The target was the endoribonuclease YoeB from Oribacterium sinus.

Target sequence: MYELKFTKQASKDYKKALQSNLKDIFEKILDELEQNPYQPPTEKLLGYPIPTFSKRVNIKHRIVYNVDNENNVVKILSMWSHYETI

Starting nanobody, numbered sequentially along its chain: QVQLVESGGGLVQAGGSLRLSCGASGTTFAFDVMGWYRQASGKQRELVASINIDGTTEYADSVKGRFTISRDNAKNTVYLQMNSLKPEDTAVYYCKAHRIEGLILKKYWGQGTQVTVSS

Modelled complex:
């Protein structure tokens, strides 16, 4: 349904995720985002010009993405960053 | 146009072996991940094995020690060596490959090949 686009940072994060013990969890969440980026649980992040969300992978990792409903695109902004530094 | 073509399925007796192959056409660039999924009648599709471009592998618990995944990046081909086959391995086996291209995740599926293990 939705096309997944990546920032350069998110592309690097994806390659890290593939080489980690979290590969299956990341792949499952990316599949969910393709089908429904609004499916709970997800946290809407305030202060962004377009709708931006965070899905928790575990206690350390999150996938941060925004949604362009006009073009049916989910843009992955990061997927390895620790949330505590934002 | 990228296409994945599976081969090597068929009928085999329990305890036997099969080797599945999946070749990609329409591209010369390697995939980030290639793998095999299976779907038995009336069940959900499940991961059997996957292999990253660097050779790192993952296996479903039900096939560990019996199945071996490998890939030839120069040929854009993934293989599944299936040994000690059981009737419960009977399913349609699907090849999947994906990569990021132009910052977009592109996913490809084969049409499937039937594997039937008789007792």
């Amino acid at each position: 349904m939705y096309e997944l686009k990546f920032t350069k940072q998110a592309s690097k994060d994806y390659k890290k995720a593939l080489q980690s013990n979290l590969k299956d969890i990341f792949e499952k969440i990316l599949d969910e985002l393709e089908q429904n980026p609004y499916q709970p649980p997800t946290e809407k992040l305030l202060g962004y010009p377009i709708p931006t969300f965070s899905k928790r992978v575990n206690i350390k990792h999150r996938i941060v993405y925004n949604v362009d409903n006009e073009n049916n695109v989910v843009k992955i902004l990061s997927m390895w960053s620790h949330y505590e530094t934002i | 146009q990228v296409q994945l073509v599976e081969s090597g399925g068929g009928l085999v007796q329990a305890g036997g072996s099969l080797r599945l192959s999946c070749g990609a056409s329409g591209t010369t660039f390697a995939f980030d991940v290639m793998g095999w999924y299976r779907q038995a009648s009336g069940k959900q599709r499940e991961l059997v094995a996957s292999i990253n471009i660097d050779g790192t592998t993952e296996y479903a618990d039900s096939v560990k020690g019996r199945f071996t995944i490998s890939r030839d990046n120069a040929k854009n081909t993934v293989y599944l060596q299936m040994n000690s086959l059981k009737p419960e391995d009977t399913a349609v086996y699907y090849c999947k490959a994906h990569r990021i291209e132009g910052l977009i995740l592109k996913k490809y599926w084969g049409q499937g090949t039937q594997v039937t293990v008789s007792s």

All structures and outcomes described here were predicted by computer, and none was measured in an experiment.

The first step made the replacement N52S in the binder's CDR2, where the asparagine had hydrogen-bonded to the target's K23 and to the backbone of its L18. The variant was predicted to bind far more tightly than the starting design, and N52S was carried forward. Serine gave up the bond to K23, kept the one to L18 and also packed against that leucine, while binder D54 and E58 came to rest on target Q19 and D24, respectively. The shorter side chain probably let CDR2 settle closer to the target.

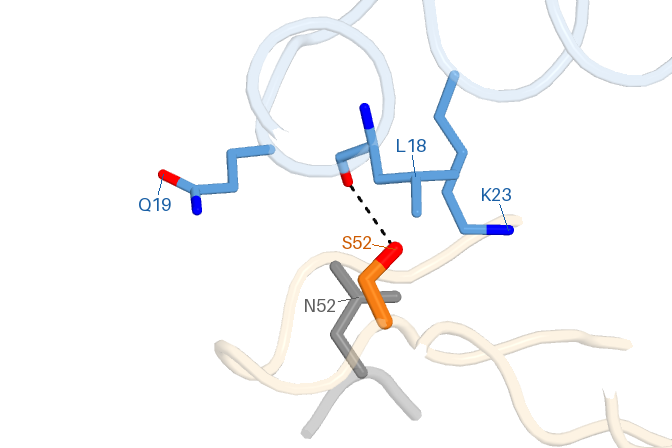
N52S beside target L18, Q19 and K23, with the old side chain gray, the new one orange and the target's residues blue. In every panel, a dashed line is a polar contact in that particular model; the discussion ignores those that don't recur across predictions.

Next, V33Y enlarged a CDR1 valine that lay against target L18 and K23. This design was expected to be a weaker binder than the best design so far and was dropped. The tyrosine additionally reached target E27, but binder E58 lost a salt bridge to target K23. In these surroundings, accommodating the ring may have cost more than its added contact returned.

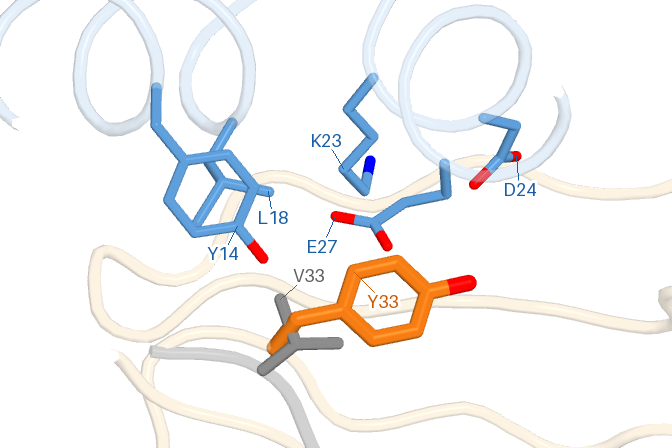
V33Y with target Y14, L18, K23, D24 and E27.

S52H exchanged the serine that touched target L18 and bonded to its backbone. Predicted binding was far weaker, so serine stayed. The variant could not be placed reliably on the target. Since serine outperformed both asparagine and histidine, this position seemed to suit a small side chain.

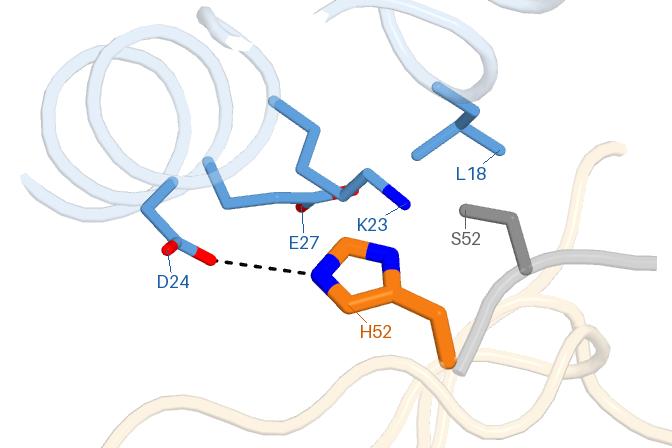
S52H with target L18, K23, D24 and E27.

In I51L/T57D/I104S, binder I51 had only grazed target K23, T57 had no lasting contact, and I104 in CDR3 had rested on target E3 and K5. The combination was expected to be a much weaker binder and was discarded. No dependable structure of the complex emerged. Loss of the packing by I104 was a plausible cause, but its effect could not be separated from the other changes.

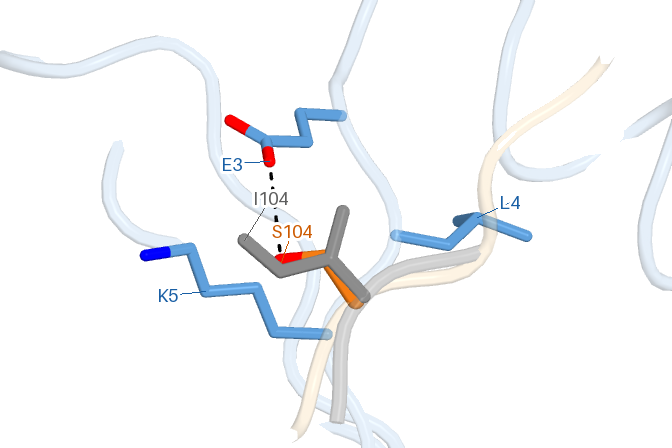
I104S with target E3, L4 and K5.

D32G/V33I/T56N altered CDR1 and CDR2 together. Binder D32 had touched target Y14 and formed a salt bridge with K15, V33 had lain against target L18 and K23, and T56 had met target Q19. The variant was predicted to bind far more weakly and was not kept. Its position on the target was uncertain, leaving no contacts to explain the decline.

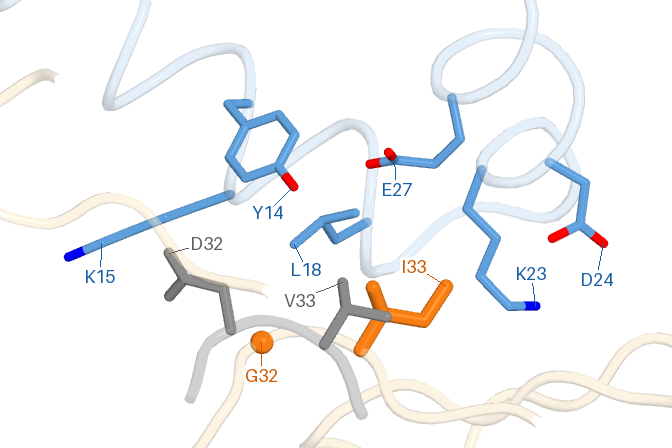
V33I and D32G with target Y14, K15, L18, K23, D24 and E27.

I104R put a long, positively charged side chain where the binder's isoleucine had packed against target E3 and K5. The result was expected to be a far weaker binder, and isoleucine was retained. No bound arrangement was predicted with confidence. Although arginine could in principle pair with E3, it may have been repelled by K5 or packed less well than a compact, nonpolar residue.

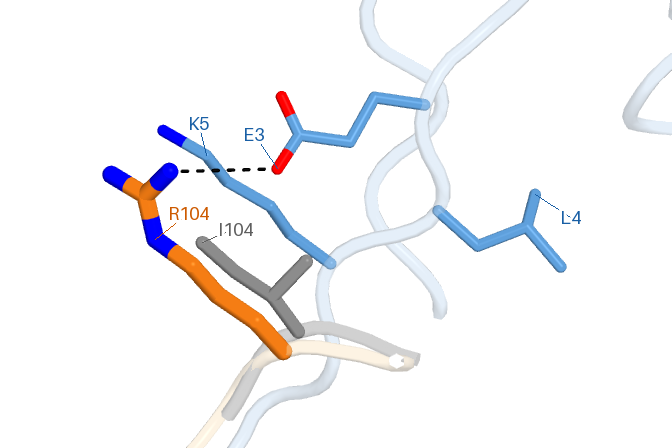
I104R with target E3, L4 and K5.

The next step was I51L/T56K/L105A. Binder I51 had skimmed target K23, and T56 had touched target Q19. Binder L105 had formed a backbone-to-backbone hydrogen bond with target L4, its side chain nestled against L4, F6 and Y14. This variant was predicted to bind much more weakly and was set aside. It gave no trustworthy complex to inspect. Alanine can make the same backbone bond but covers far less hydrophobic surface, which made L105A a reasonable suspect, though it was never tried alone.

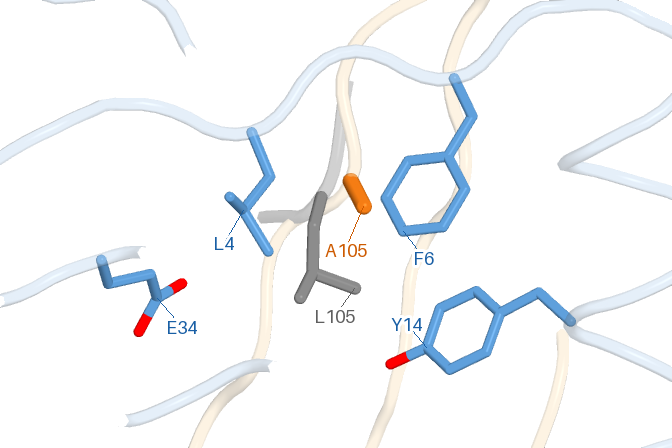
L105A with target L4, F6, Y14 and E34.

T57S/E58G/Y59K rewrote the end of CDR2. Binder T57 and Y59 had made no persistent contact, whereas E58 had formed a salt bridge with target K23 while pressing against the negatively charged target D24. The new design was expected to be a stronger binder, and all three replacements were kept. The new residues only brushed the target around K23 and D24. Elsewhere, binder Y37 gained a hydrogen bond and K96 a salt bridge to target D31, and binder S50 bonded to target E27. Relief of the repulsion between E58 and D24 may have outweighed the lost salt bridge, although no variant isolated that change.

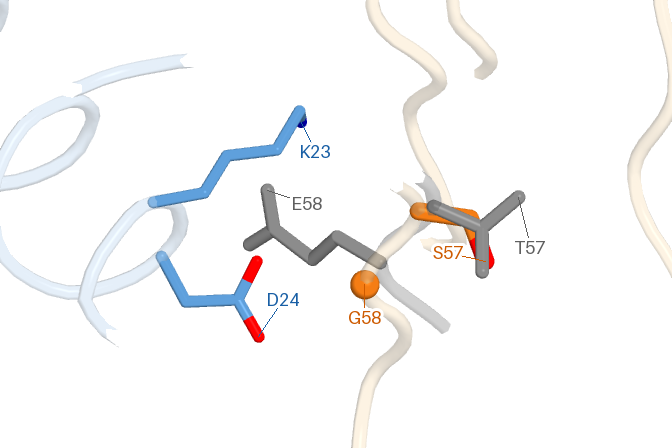
E58G and T57S with target K23 and D24.

D54N removed the charge from a CDR2 aspartate that leaned on target Q19. Predicted binding was about the same, and the best design so far stood. Asparagine kept the packing, and both it and binder T56 hydrogen-bonded to the backbone of Q19. Such bonds may add little when they merely replace bonds to water.

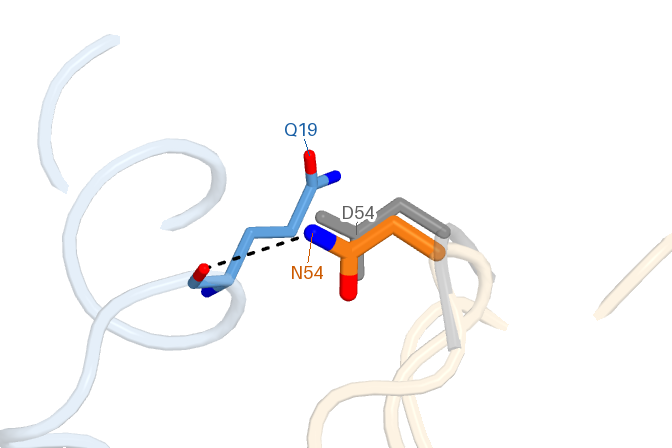
D54N with target Q19.

V33Y/S50K/H98F involved all three CDRs. Binder V33 had touched target L18, S50 had hydrogen-bonded to target K23 and E27, and H98 had both packed against and bonded to target Y14. Together the replacements were predicted to make the nanobody bind far more weakly, and none was adopted. The new tyrosine met target L18, K23, D24 and E27, the lysine formed a salt bridge with E27, and the phenylalanine lay against the same glutamate. However, binder D32 lost its salt bridge to target K15, and binder Y37 and S52 lost hydrogen bonds to target D31 and L18, respectively. Larger side chains converging on E27 may have crowded the interface.

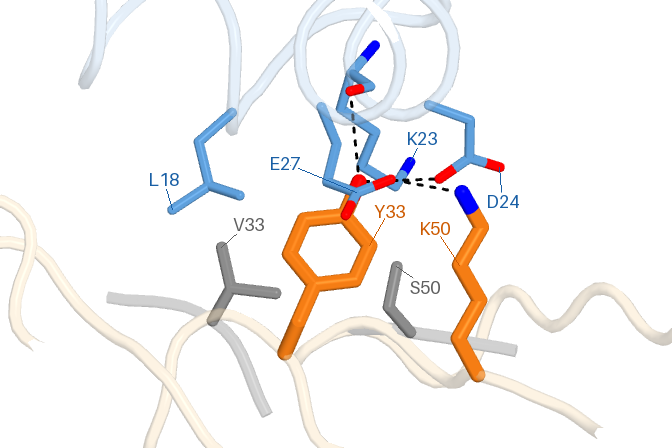
V33Y and S50K with target L18, K23, D24 and E27.

Before I53L/D54Q/L103I, binder I53 had just reached target Q19 and D54 had packed against it. Binder L103 had touched target K8 and shared a backbone hydrogen bond with target F6. The variant was expected to be a much weaker binder and was left behind. In the binder, L53 made no steady contact, Q54 stayed on target Q19, and I103 kept the backbone bond but left target K8. Binder S50 also lost its bond to target E27, and H98 its packing on target Y14. Other contacts formed, so these shifts did not clearly explain so large a decline.

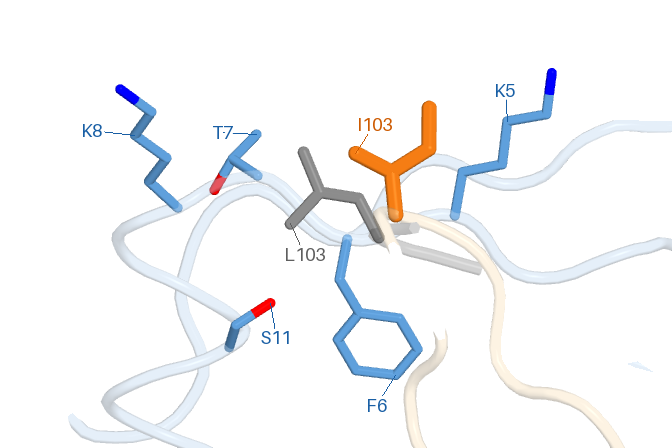
L103I with target K5, F6, T7, K8 and S11.

R99M replaced a CDR3 arginine that made only glancing contact with target Y14. The design was predicted to bind about as tightly as before, and arginine remained. Methionine had just as little contact, suggesting that this side chain contributed little to the interface.

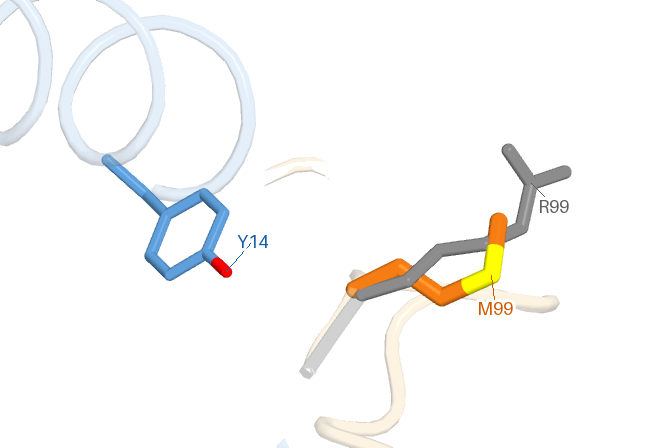
R99M with target Y14.

I104V trimmed a carbon from the binder's isoleucine lying on target E3 and K5. Expected binding was essentially unchanged, and the replacement was not taken up. Valine packed against the same residues. Set beside the result for arginine, this suggested that a branched, nonpolar side chain mattered more here than its exact length.

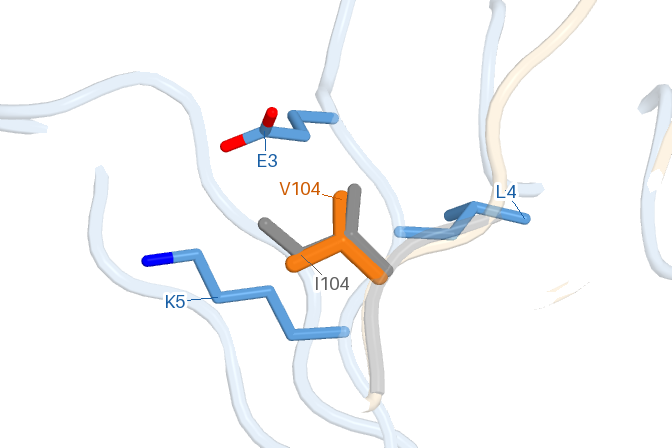
I104V with target E3, L4 and K5.

S50K/D54T/L103Y changed the serine bonded to target K23 and E27, the aspartate resting on target Q19, and the leucine that touched target K8 and paired with the backbone of F6. The prediction was for far weaker binding, so the best design so far was unchanged. No reliable complex was obtained. Both variants containing S50K fared badly, hinting that lysine fitted poorly there, but each carried other replacements too.

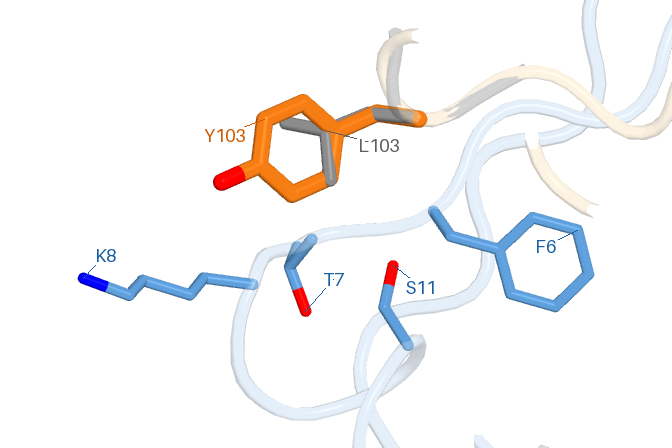
L103Y with target F6, T7, K8 and S11.

In D32I/T56S/S57R, binder D32 had packed against target Y14 and paired with the charge of K15. Binder T56 had lain on target Q19 and K23, and S57 had scarcely reached K23. This design was expected to be a far weaker binder and was rejected. How it would sit on the target was unclear, and the cause could not be assigned to any one replacement.

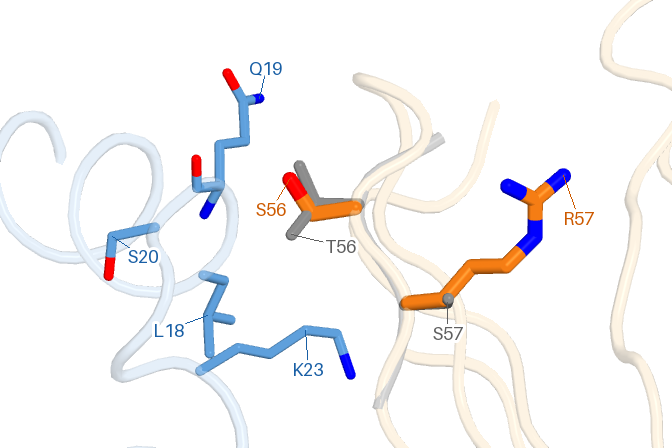
T56S and S57R, laid onto the earlier design's pose, with target L18, Q19, S20 and K23.

D54Y introduced an aromatic ring where the binder's aspartate had touched only target Q19. The variant was predicted to bind more tightly and became the best design so far. Tyrosine spread across K15, L18 and Q19 on a target helix, and binder T56 gained a hydrogen bond to the backbone of L18. Meanwhile, binder D32 lost its salt bridge to target K15, and binder Y37 and S50 lost their bonds to target D31 and E27. Because asparagine had made no real difference here, the gain probably came from the ring's broad packing rather than simply from removing a charge.

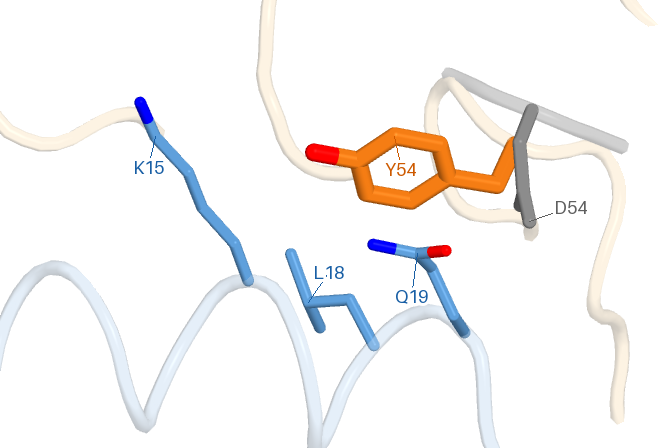
D54Y with target K15, L18 and Q19.

V33Y/T56V/K59Y followed. Binder V33 had rested on target L18, T56 had bonded to the L18 backbone and touched target K23, and K59 had grazed target D24. The combination was expected to be a weaker binder and was not retained. Binder Y33 packed against target L18, K23 and E27 and bonded to D24. Binder V56 met target Q19 and K23, while Y59 had no stable contact. Packing was lost between binder D32 and target Y14 and between binder Y54 and target K15. Those losses, or removal of the threonine hydroxyl, may have outweighed the gains.

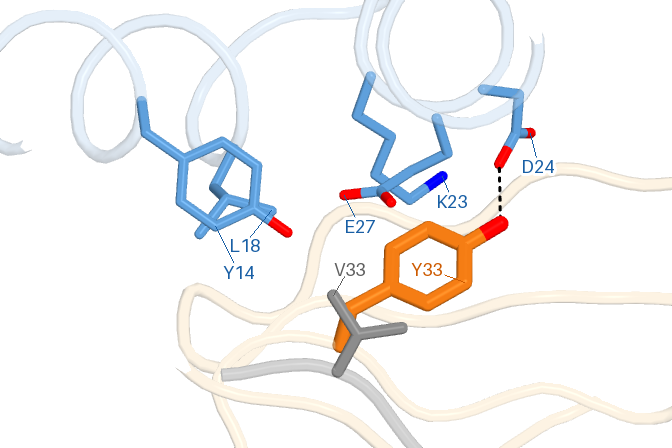
V33Y with target Y14, L18, K23, D24 and E27.

V33Y/H98L/I100L combined the same CDR1 replacement with changes in CDR3. Binder V33 had touched target L18, H98 had hydrogen-bonded to target Y14 and E27, and I100 had packed against target F6, S11 and Y14. This design was predicted to bind more tightly, and all three replacements were kept. The tyrosine again covered target L18, K23 and E27 and bonded to D24. Binder L98 lay against target E27, and L100 preserved the isoleucine's contacts. Binder D32 and Y37 took over hydrogen bonding to target Y14 and E27, respectively, although binder T56 lost its bond to target L18 and L103 its contact with target K8. Tyrosine at 33 had accompanied weaker predicted binding whenever binder position 98 held histidine or phenylalanine, so leucine may have made room for it. That remained an inference, since other residues differed as well.

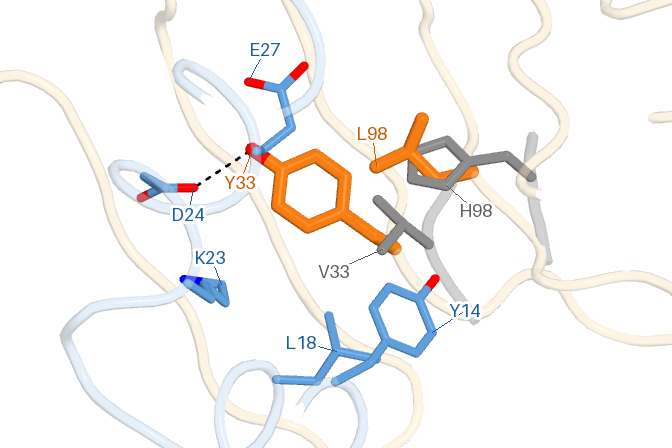
V33Y and H98L with target Y14, L18, K23, D24 and E27.

That design was the best overall. It carried V33Y/N52S/D54Y/T57S/E58G/Y59K/H98L/I100L and was expected to be a far stronger binder than the starting nanobody, with a confidently predicted interface.

Final sequence: QVQLVESGGGLVQAGGSLRLSCGASGTTFAFDYMGWYRQASGKQRELVASISIYGTSGKADSVKGRFTISRDNAKNTVYLQMNSLKPEDTAVYYCKALRLEGLILKKYWGQGTQVTVSS

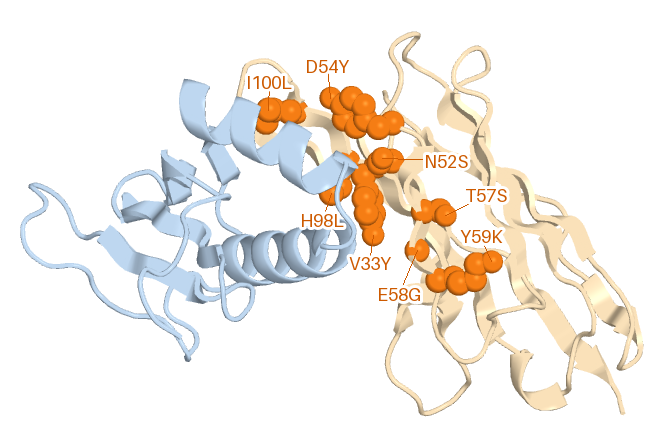
The whole final complex, with the target pale blue, the binder pale orange and the side chains that differ from the start as orange spheres.

The predictions favored a binder that covered the target's helical surface from Y14 to E27 with side chains of well-matched size. The clearest preferences were a small serine at binder position 52, against target L18, and a tyrosine at 54, across target K15, L18 and Q19. Tyrosine at binder position 33 was favored only in the design that also had leucines at 98 and 100. Polar binder residues D32, Y37, S50 and T56 supplied the surrounding hydrogen bonds, while the positive K96 and K107 met the target's acidic E27, D31 and E34.

Along the target's strand, the favored design paired the backbones of binder L103 and L105 with target F6 and L4. It set hydrophobic L100 and L105 against target F6 and Y14, and either isoleucine or valine suited binder position 104. The predictions argued against histidine at binder position 52 and arginine at 104. Less certainly, because the evidence came from combined replacements, they also argued against an acidic residue at 58 beside target D24, lysine at 50, removing the aspartate at 32 and shortening the leucine at 105.